Engineer: Which surface does the binder cover on this response regulator from the TACK group? Here are the sequences.

Target: MKKHFFRILIIDDSNAMRYLLRQIIDRNDITPYVEDAPNGIIGIEKFIQFKPDLVILDLRMPDIDGLDVLKKMQELNPSSYVIVISSSTAKIDTQDAMKYGACDYIVKPFDRNEIAFKIIKALREKARNDQMKEYITSLNSTIK

Starting binder: SRLERLRREALEIIRRSPPLTRETFANHVQAIMDAREAGEDVAKPLRFVEKAFRRRAKKAGVSAPTLRELEELLSDKEEGERFYAEIAALRR

The predicted pose of the binder on its target:
């Protein structure tokens, strides 16, 4: 099984939040490959170009609804994992995000350790799922 | 013998780390080795792993002079690759 570094895309309109998330990823030695986007349009563009394993998506952005961004990303690549960031007053948004395929959510205000744990958990599940898909593909290719 | 001592010390830093940290280092090192074989530029992920190693060595109480020696060892292509191969083997 080939090993690769994970690729993480952060989509959040807050400079402070993008900086915080980058610091959490760095301090926990998760991956050197991190991109961020300040809005949903740029986020979708980078999603296509960067091909992230995990997206951290804020639902509240000024240009487009974060749920629409989530739907679009899942249409483009259902194998990419998405953690959604929501406010404590947006319980319905969290439920909708999970319906549209988000793998987890983070509710503000949050603990840096909680964020790190959820990122690591998502990446491990993504890696496990990718390994299973490669195994199945390998079996099909060896059919004689 | 100095290189052997340094290599042994560096391996012990990783061995004494929590199991998840050891697995992460081994996975990252294997990813670098795979990327290098594929002809990809590995400068960025190498700097990332060296930074992560430095963070662990500092937590383990390694002195600044020893850290510089370890960084020199890791920057040498042949010795660095030898060390990384040993780290990847720790995944068992």
């Amino acid at each position: 099984m080939k090993k690769h570094f994970f690729r993480i895309l952060i989509i959040d309109d807050s400079n402070a939040m993008r900086y915080l998330l980058r610091q959490i990823i760095d301090r926990n030695d998760i991956t050197p490959y991190v991109e961020d986007a300040p809005n949903g349009i740029i986020g979708i563009e980078k999603f296509i170009q960067f091909k992230p394993d995990l997206v951290i998506l804020d639902l509240r952005m000024p240009d487009i609804d974060g749920l629409d961004v989530l739907k679009k990303m899942q249409e483009l690549n259902p194998s990419s994992y998405v953690i959604v960031i929501s406010s404590s007053t947006a319980k319905i948004d969290t439920q909708d995000a999970m319906k549209y395929g988000a793998c987890d959510y983070i509710v503000k205000p949050f603990d840096r350790n909680e964020i790190a744990f959820k990122i690591i958990k998502a990446l491990r599940e993504k890696a496990r799922n990718d390994q299973m898909k490669e195994y199945i593909t390998s079996l099909n290719s060896t059919i004689k | 013998s100095r290189l052997e001592r340094l290599r042994r010390e560096a391996l012990e830093i990783i061995r004494r780390s929590p199991p998840l940290t050891r697995e992460t280092f081994a996975n990252h090192v294997q990813a670098i080795m795979d990327a290098r074989e594929a002809g990809e530029d590995v400068a960025k992920p190498l700097r990332f792993v060296e930074k992560a190693f430095r963070r662990r060595a500092k937590k383990a109480g390694v002195s600044a002079p020893t850290l510089r020696e370890l960084e020199e060892l890791l920057s040498d292509k042949e010795e660095g690759e030898r060390f990384y191969a040993e780290i990847a083997a720790l995944r068992r």

Analyst: Its second and third helices cover the target's N-terminal stretch, around Lys3 and Phe5, and the segment from Asp26 to Tyr33. All the complexes here are models, so every binding outcome is a prediction, not a measurement.

Engineer: Binder Thr24 grazes target Asp29, and Lys44 rests on target Pro32. Are T24V and K44F worth making?

Analyst: Probably, yes. A large gain in binding is predicted, and this becomes the running best. Val24 packs on target Ile30, and Phe44 on Pro32 and Tyr33. Binder Leu20 also reaches target Phe117. Added nonpolar contact may explain the gain, though neither replacement is tested alone.

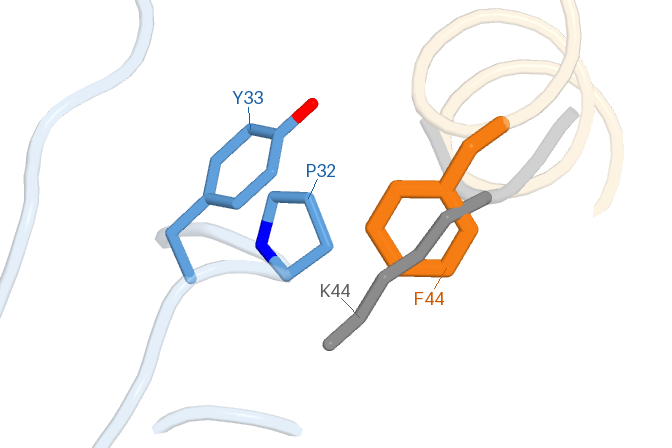
K44F beside target Pro32 and Tyr33, with the old side chain gray, the new one orange and target residues blue. Here and below, any dashes link polar atoms that lie close in one sampled model; some don't hold up in repeat predictions, and the text doesn't count them.

Engineer: Binder Gln30 lies against target Lys3. Would Q30L strengthen the grip?

Analyst: No, the predicted grip weakens. Leucine still touches Lys3, but binder Phe48 loses target Ile30. Glutamine's neutral, polar tip may suit this lysine better.

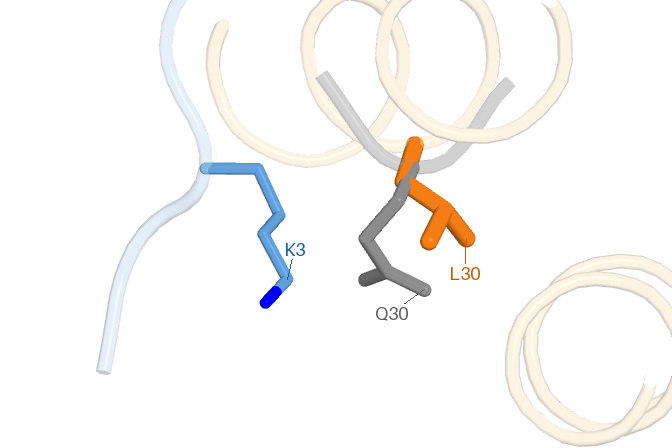
Q30L beside target Lys3.

Engineer: Binder Leu20 touches target Phe117 and Ile120, Ile32 touches Phe5, and Phe44 touches Pro32 and Tyr33. Do L20F, I32L and F44K keep, gain or lose binding?

Analyst: They are likely to gain it, giving a new running best. Phe20 extends to target Lys121 and Arg124, Leu32 stays on Phe5, and the restored Lys44 hydrogen-bonds to Pro32's backbone. Binder Val24 adds target Leu123 and Arg124. Broader coverage of that target helix plausibly helps, but the replacements share the credit.

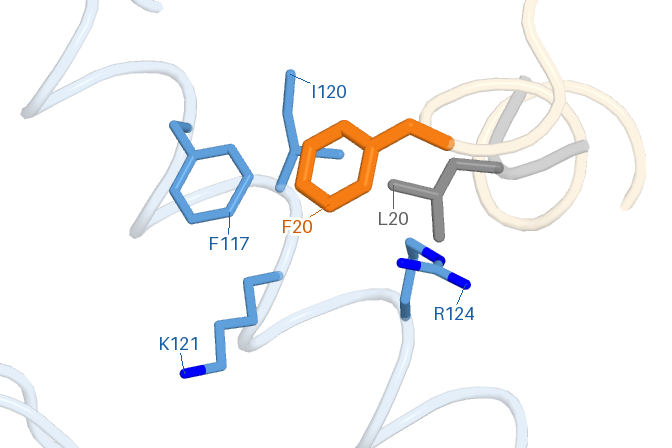
L20F near target Phe117, Ile120, Lys121 and Arg124, with the old binder laid onto the new pose.

Engineer: Binder Phe20 covers that helix, while Leu11 and Phe25 have no steady target contact. With L11I, F20S and F25L, is binding tighter than in the running best?

Analyst: No, it is predicted to be much less tight. None of the new residues holds the target steadily. Serine is probably too small and polar for the patch, and the other replacements might disturb the binder's own packing.

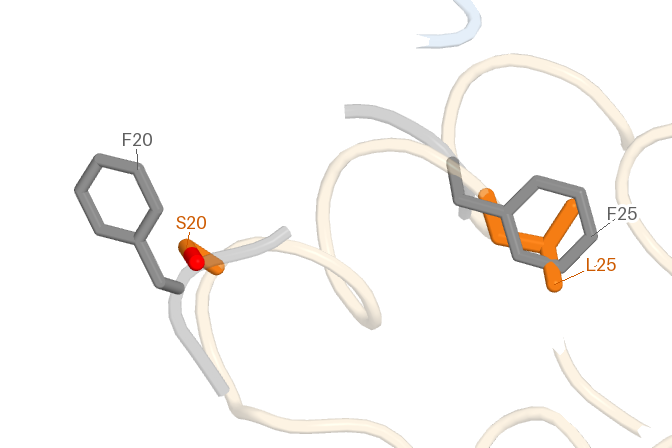
F20S and F25L, with the old binder laid onto the new pose and no target residue close enough to draw.

Engineer: Binder Glu40, in a loop, forms a salt bridge with target Lys2. Is binding impaired by E40L?

Analyst: Yes, severely, the prediction says. Leucine cannot pair with the charge and finds no lasting contact. As the only replacement, it suggests that the acid matters here.

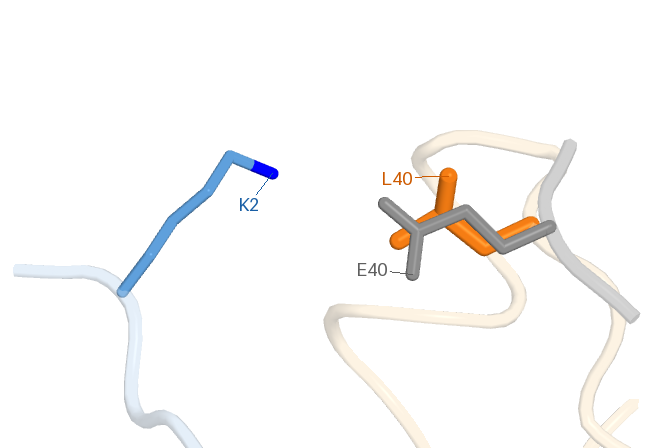
E40L near target Lys2.

Engineer: Besides Glu40 pairing with target Lys2, binder Tyr84 brushes target Met1 and Lys3. Is E40W with Y84S worthwhile?

Analyst: Probably not; binding is predicted to fall sharply. Neither new residue keeps a contact. Binder Glu37 picks up Lys2, apparently without compensating. That fits a need for Glu40, although Y84S may contribute.

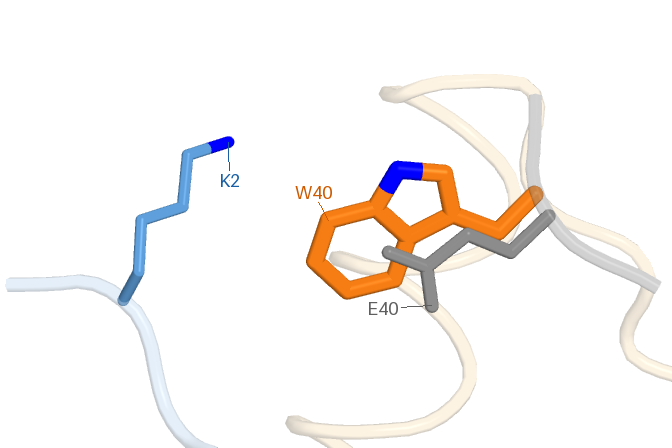
E40W near target Lys2.

Engineer: Binder Ala31 sits on target Lys3, His4 and Phe5, Pro45 on Phe5, and Lys51 pairs with Asp26. Would A31P, P45I and K51E strengthen the hold?

Analyst: No, the predicted hold is far weaker, and the binder's placement is too uncertain to read contacts from. Proline could distort the second helix, and glutamate could repel target Asp26, but both are inferences.

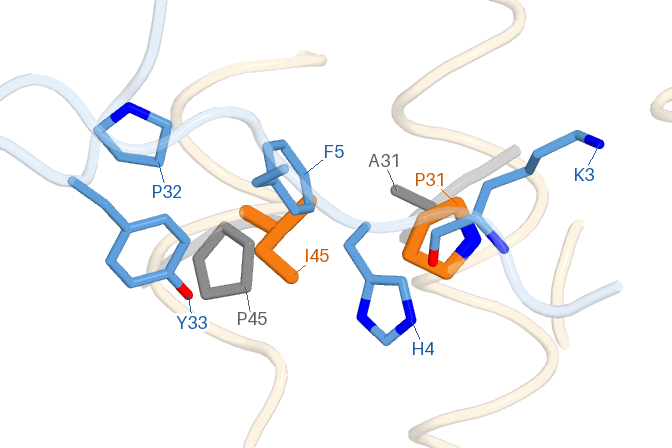
A31P and P45I near target Lys3, His4, Phe5, Pro32 and Tyr33, with the variant laid onto the earlier pose.

Engineer: Binder Phe20 spans the target's helical patch, Asp34 touches Lys2 and bonds to Lys3's backbone, and Lys51 pairs with Asp26. What is expected from F20L, D34F and K51Q?

Analyst: A large loss of binding is likely. Leu20 keeps only target Phe117 and Ile120, Phe34 touches Lys2 without the backbone bond, and Gln51 merely skims Asp26 and Asp29. Each gives something up, so the cost cannot be assigned to one.

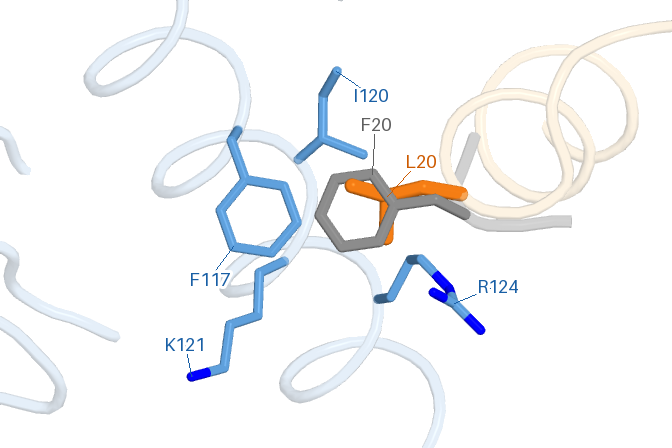
F20L beside target Phe117, Ile120, Lys121 and Arg124.

Engineer: Binder Ala38 just reaches target Lys2. Does the A38R variant bind more tightly than the running best?

Analyst: No, less tightly in the model. Arginine only brushes target Lys3 and His4, and binder Glu40 loses its salt bridge. Extra positive charge probably fits poorly beside this lysine-rich terminus.

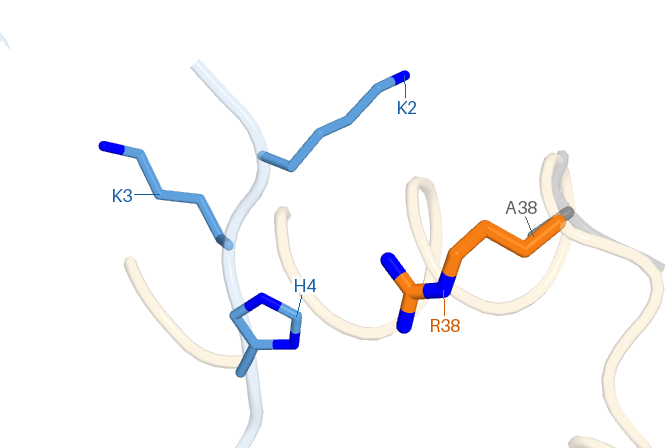
A38R near target Lys2, Lys3 and His4.

Engineer: Binder Phe20 lies on the helical patch, and Ala52 against target Asp29. Do F20E and A52Y impair binding?

Analyst: Yes, predicted binding is badly impaired. Glu20 retains target Phe117 and Arg124 but loses Ile120 and Lys121. Tyr52 stays on Asp29, while binder Phe48 and Val49 leave target Phe5. Charge on a greasy patch and bulk in a close fit could both hurt.

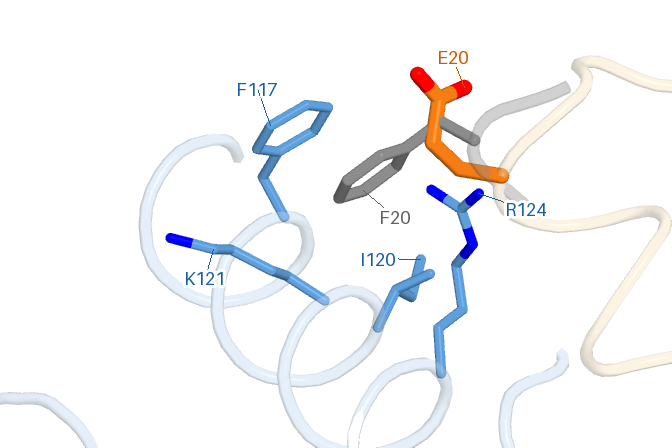
F20E beside target Phe117, Ile120, Lys121 and Arg124.

Engineer: Binder Lys44 bonds to target Pro32, Phe48 covers Phe5 and Asp29 through Pro32, and Tyr84 skims the terminus. Are K44Y, F48Y and Y84E worth it?

Analyst: Probably not; a steep fall is predicted. Tyr44 keeps the bond and adds target Tyr33, while Glu84 has no steady partner. Tyr48 hydrogen-bonds to the target backbone from Asp29 to Thr31 but stops packing on Phe5 and Ile30. The new bonds may not repay the cost of burying a hydroxyl, though that replacement is not isolated.

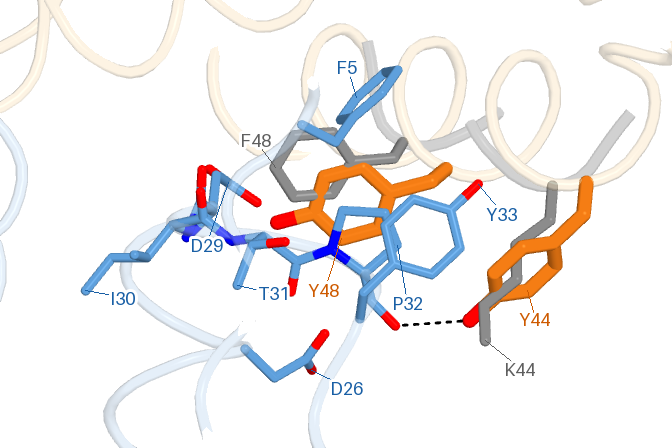
F48Y and K44Y near target Phe5, Asp26 and Asp29 through Tyr33.

Engineer: Binder Asp34 holds target Lys3's backbone, and Phe48 covers the loop around Ile30. Would D34K and F48T improve the grip?

Analyst: No, it is predicted to weaken greatly, with no reliable placement of the binder. Lysine would face the target's lysines, and threonine would probably leave much of the loop uncovered.

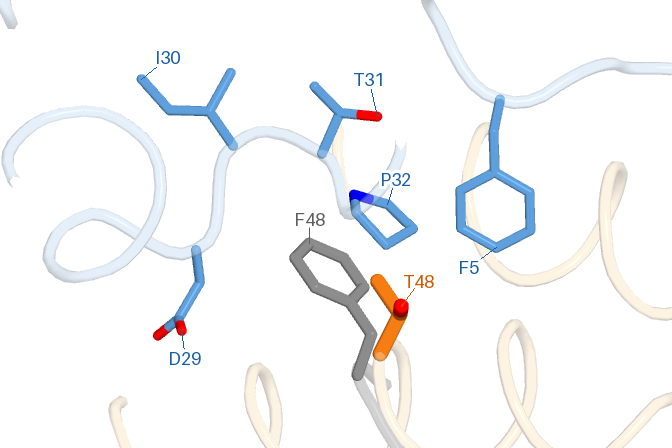
F48T near target Phe5 and Asp29 through Pro32, with the variant laid onto the earlier pose.

Engineer: Binder Gln30 still touches target Lys3. Should Q30R keep, gain or lose binding?

Analyst: It is likely to lose some. Arginine stays on Lys3, putting like charges together, and binder Phe20 loses target Phe117. With leucine also faring worse, a neutral polar residue seems preferable.

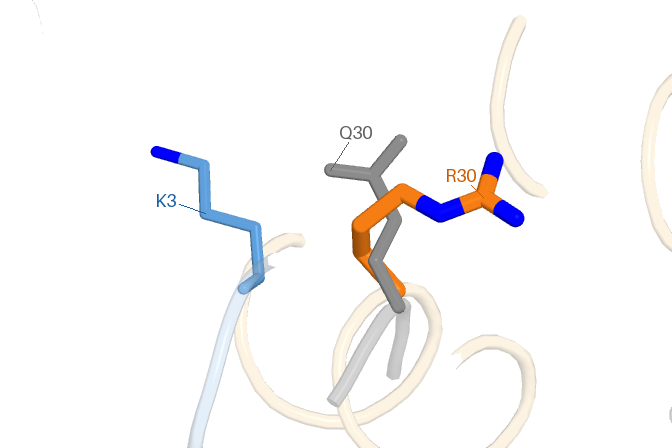
Q30R beside target Lys3.

Engineer: Binder Glu23 rests on target Arg124 and Ala127, and Tyr84 grazes Met1 and Lys3. Does E23K with Y84W bind more tightly than the running best?

Analyst: No, far less tightly, as modelled. Neither holds a target contact, and binder Phe20 and Val24 lose part of their packing. Repulsion between the new lysine and target Arg124 is one possible cause.

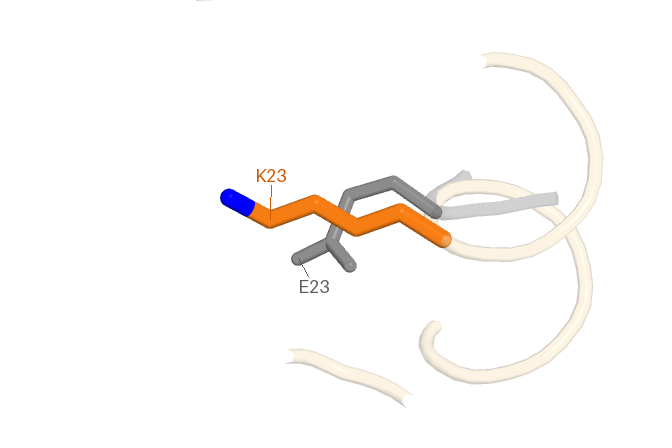
E23K, with the old binder laid onto the new pose and no target residue close enough to draw.

Engineer: Binder Phe20 covers the helical patch, while Ala38 and Tyr84 lightly touch the target's terminus. Is binding impaired by F20Y, A38V and Y84K?

Analyst: Yes, strongly, by prediction. Tyr20 keeps only target Ile120, Val38 still grazes Lys2, and Lys84 has no stable contact. The hydroxyl may displace the ring, though the other replacements cloud that reading.

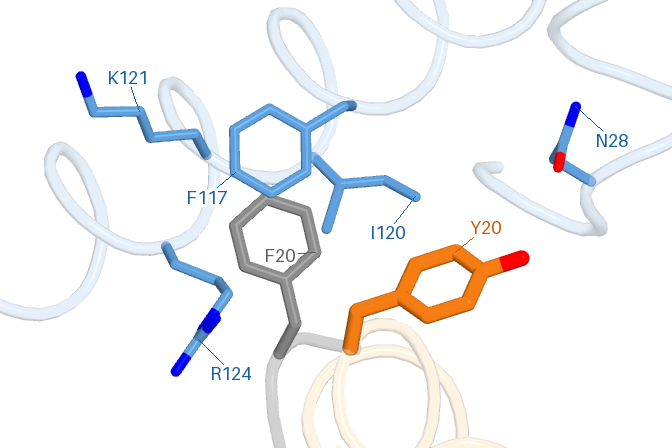
F20Y near target Asn28, Phe117, Ile120, Lys121 and Arg124.

Engineer: Binder His28 packs on target Phe5, Phe6 and Thr31, and bonds to the backbones of Phe6 and Ile30. Is H28N worth making?

Analyst: Probably, yes. A gain is predicted, making this the running best. The asparagine keeps target Phe5 and hydrogen-bonds to the backbones of Asp29 and Ile30. Binder Phe20 adds target Ala116, and Arg55 pairs with Asp26, although Val24 leaves Leu123 and Arg124. The compact amide may fit the target's loop better than the ring does.

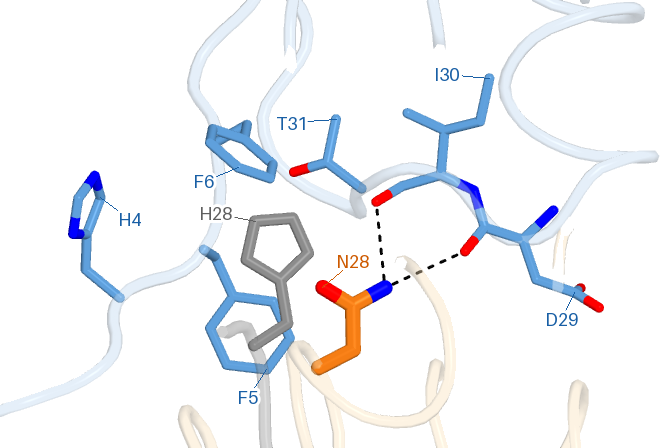
H28N near target His4, Phe5, Phe6, Asp29, Ile30 and Thr31.

Engineer: Binder Ala31 sits on target Lys3 through Phe5, and Phe48 on Asp29 through Pro32. Would A31V and F48L strengthen binding?

Analyst: No, predicted binding weakens markedly. Val31 keeps the same neighbors, but Leu48 loses target Ile30, and binder Asn27 loses its bond to His4. Valine may crowd the terminus while leucine underfills the loop.

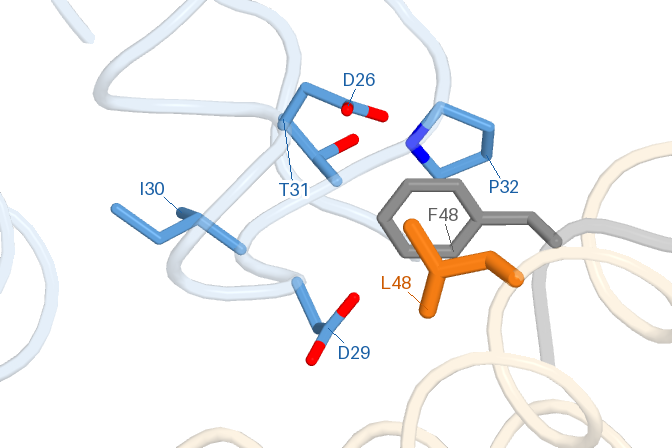
F48L near target Asp26 and Asp29 through Pro32.

Engineer: Binder Glu23 now skims target Arg124, Ala31 sits on Lys3 through Phe5, and Lys44 bonds to Pro32. Do E23A, A31N and K44M keep, gain or lose binding?

Analyst: They are likely to lose a great deal. Ala23 still skims Arg124, and Met44 trades its bond for packing on target Tyr33. Asn31 bonds to target His4's backbone, but binder Asn27, Gln30 and Asp34 lose contacts along the terminus. Crowding at position 31 is again plausible, though unproven.

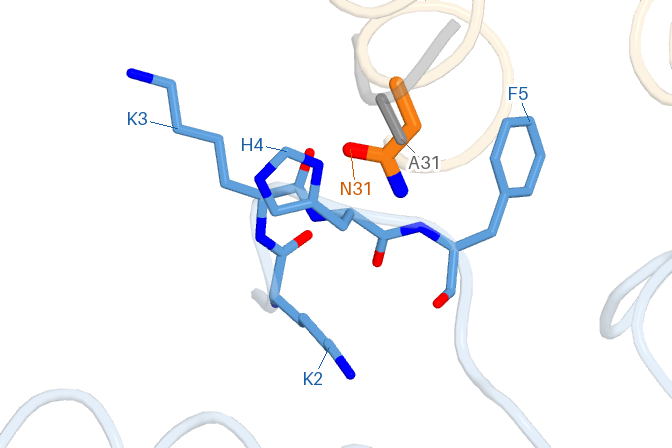
A31N near target Lys2 through Phe5.

Engineer: Which design is best overall?

Analyst: The H28N variant, which also carries L20F, T24V and I32L. It has a confidently modelled interface and is predicted to bind far better than the start.

Final binder: SRLERLRREALEIIRRSPPFTREVFANNVQALMDAREAGEDVAKPLRFVEKAFRRRAKKAGVSAPTLRELEELLSDKEEGERFYAEIAALRR

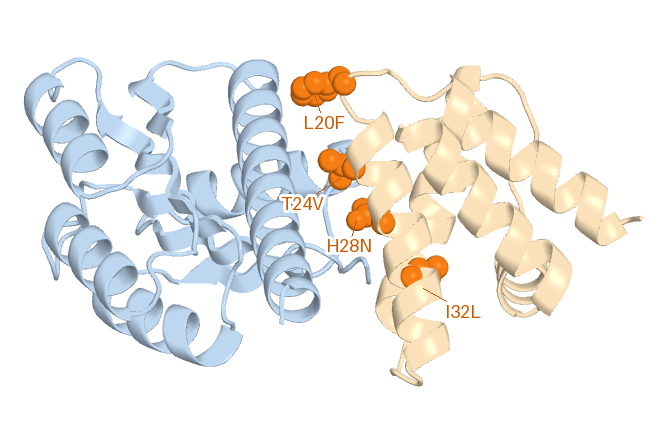
The final complex, with the target pale blue, the binder pale orange and side chains that differ from the start as orange spheres.

Engineer: What does this target want from a binder?

Analyst: The predictions favor nonpolar packing bordered by well-matched polar groups. Binder Phe20 and Val24 cover the patch around target Ile120, Phe48 covers the loop from Asp29 to Pro32, and a small Ala31 joins Leu32 and Pro45 against Phe5. Asparagine at binder position 28 bonds to that loop's backbone, and neutral Gln30 suits target Lys3. Acidic Asp34 and Glu40 face the target's basic terminus, while Lys51, Arg55 and Arg56 meet its Asp26 and Asp29.

The predictions argue against removing the acid at binder position 40 or adding positive charge at 30 or 38. They also disfavor enlarging Ala31 and putting smaller or more polar residues at 20 and 48, though that evidence comes from combined replacements.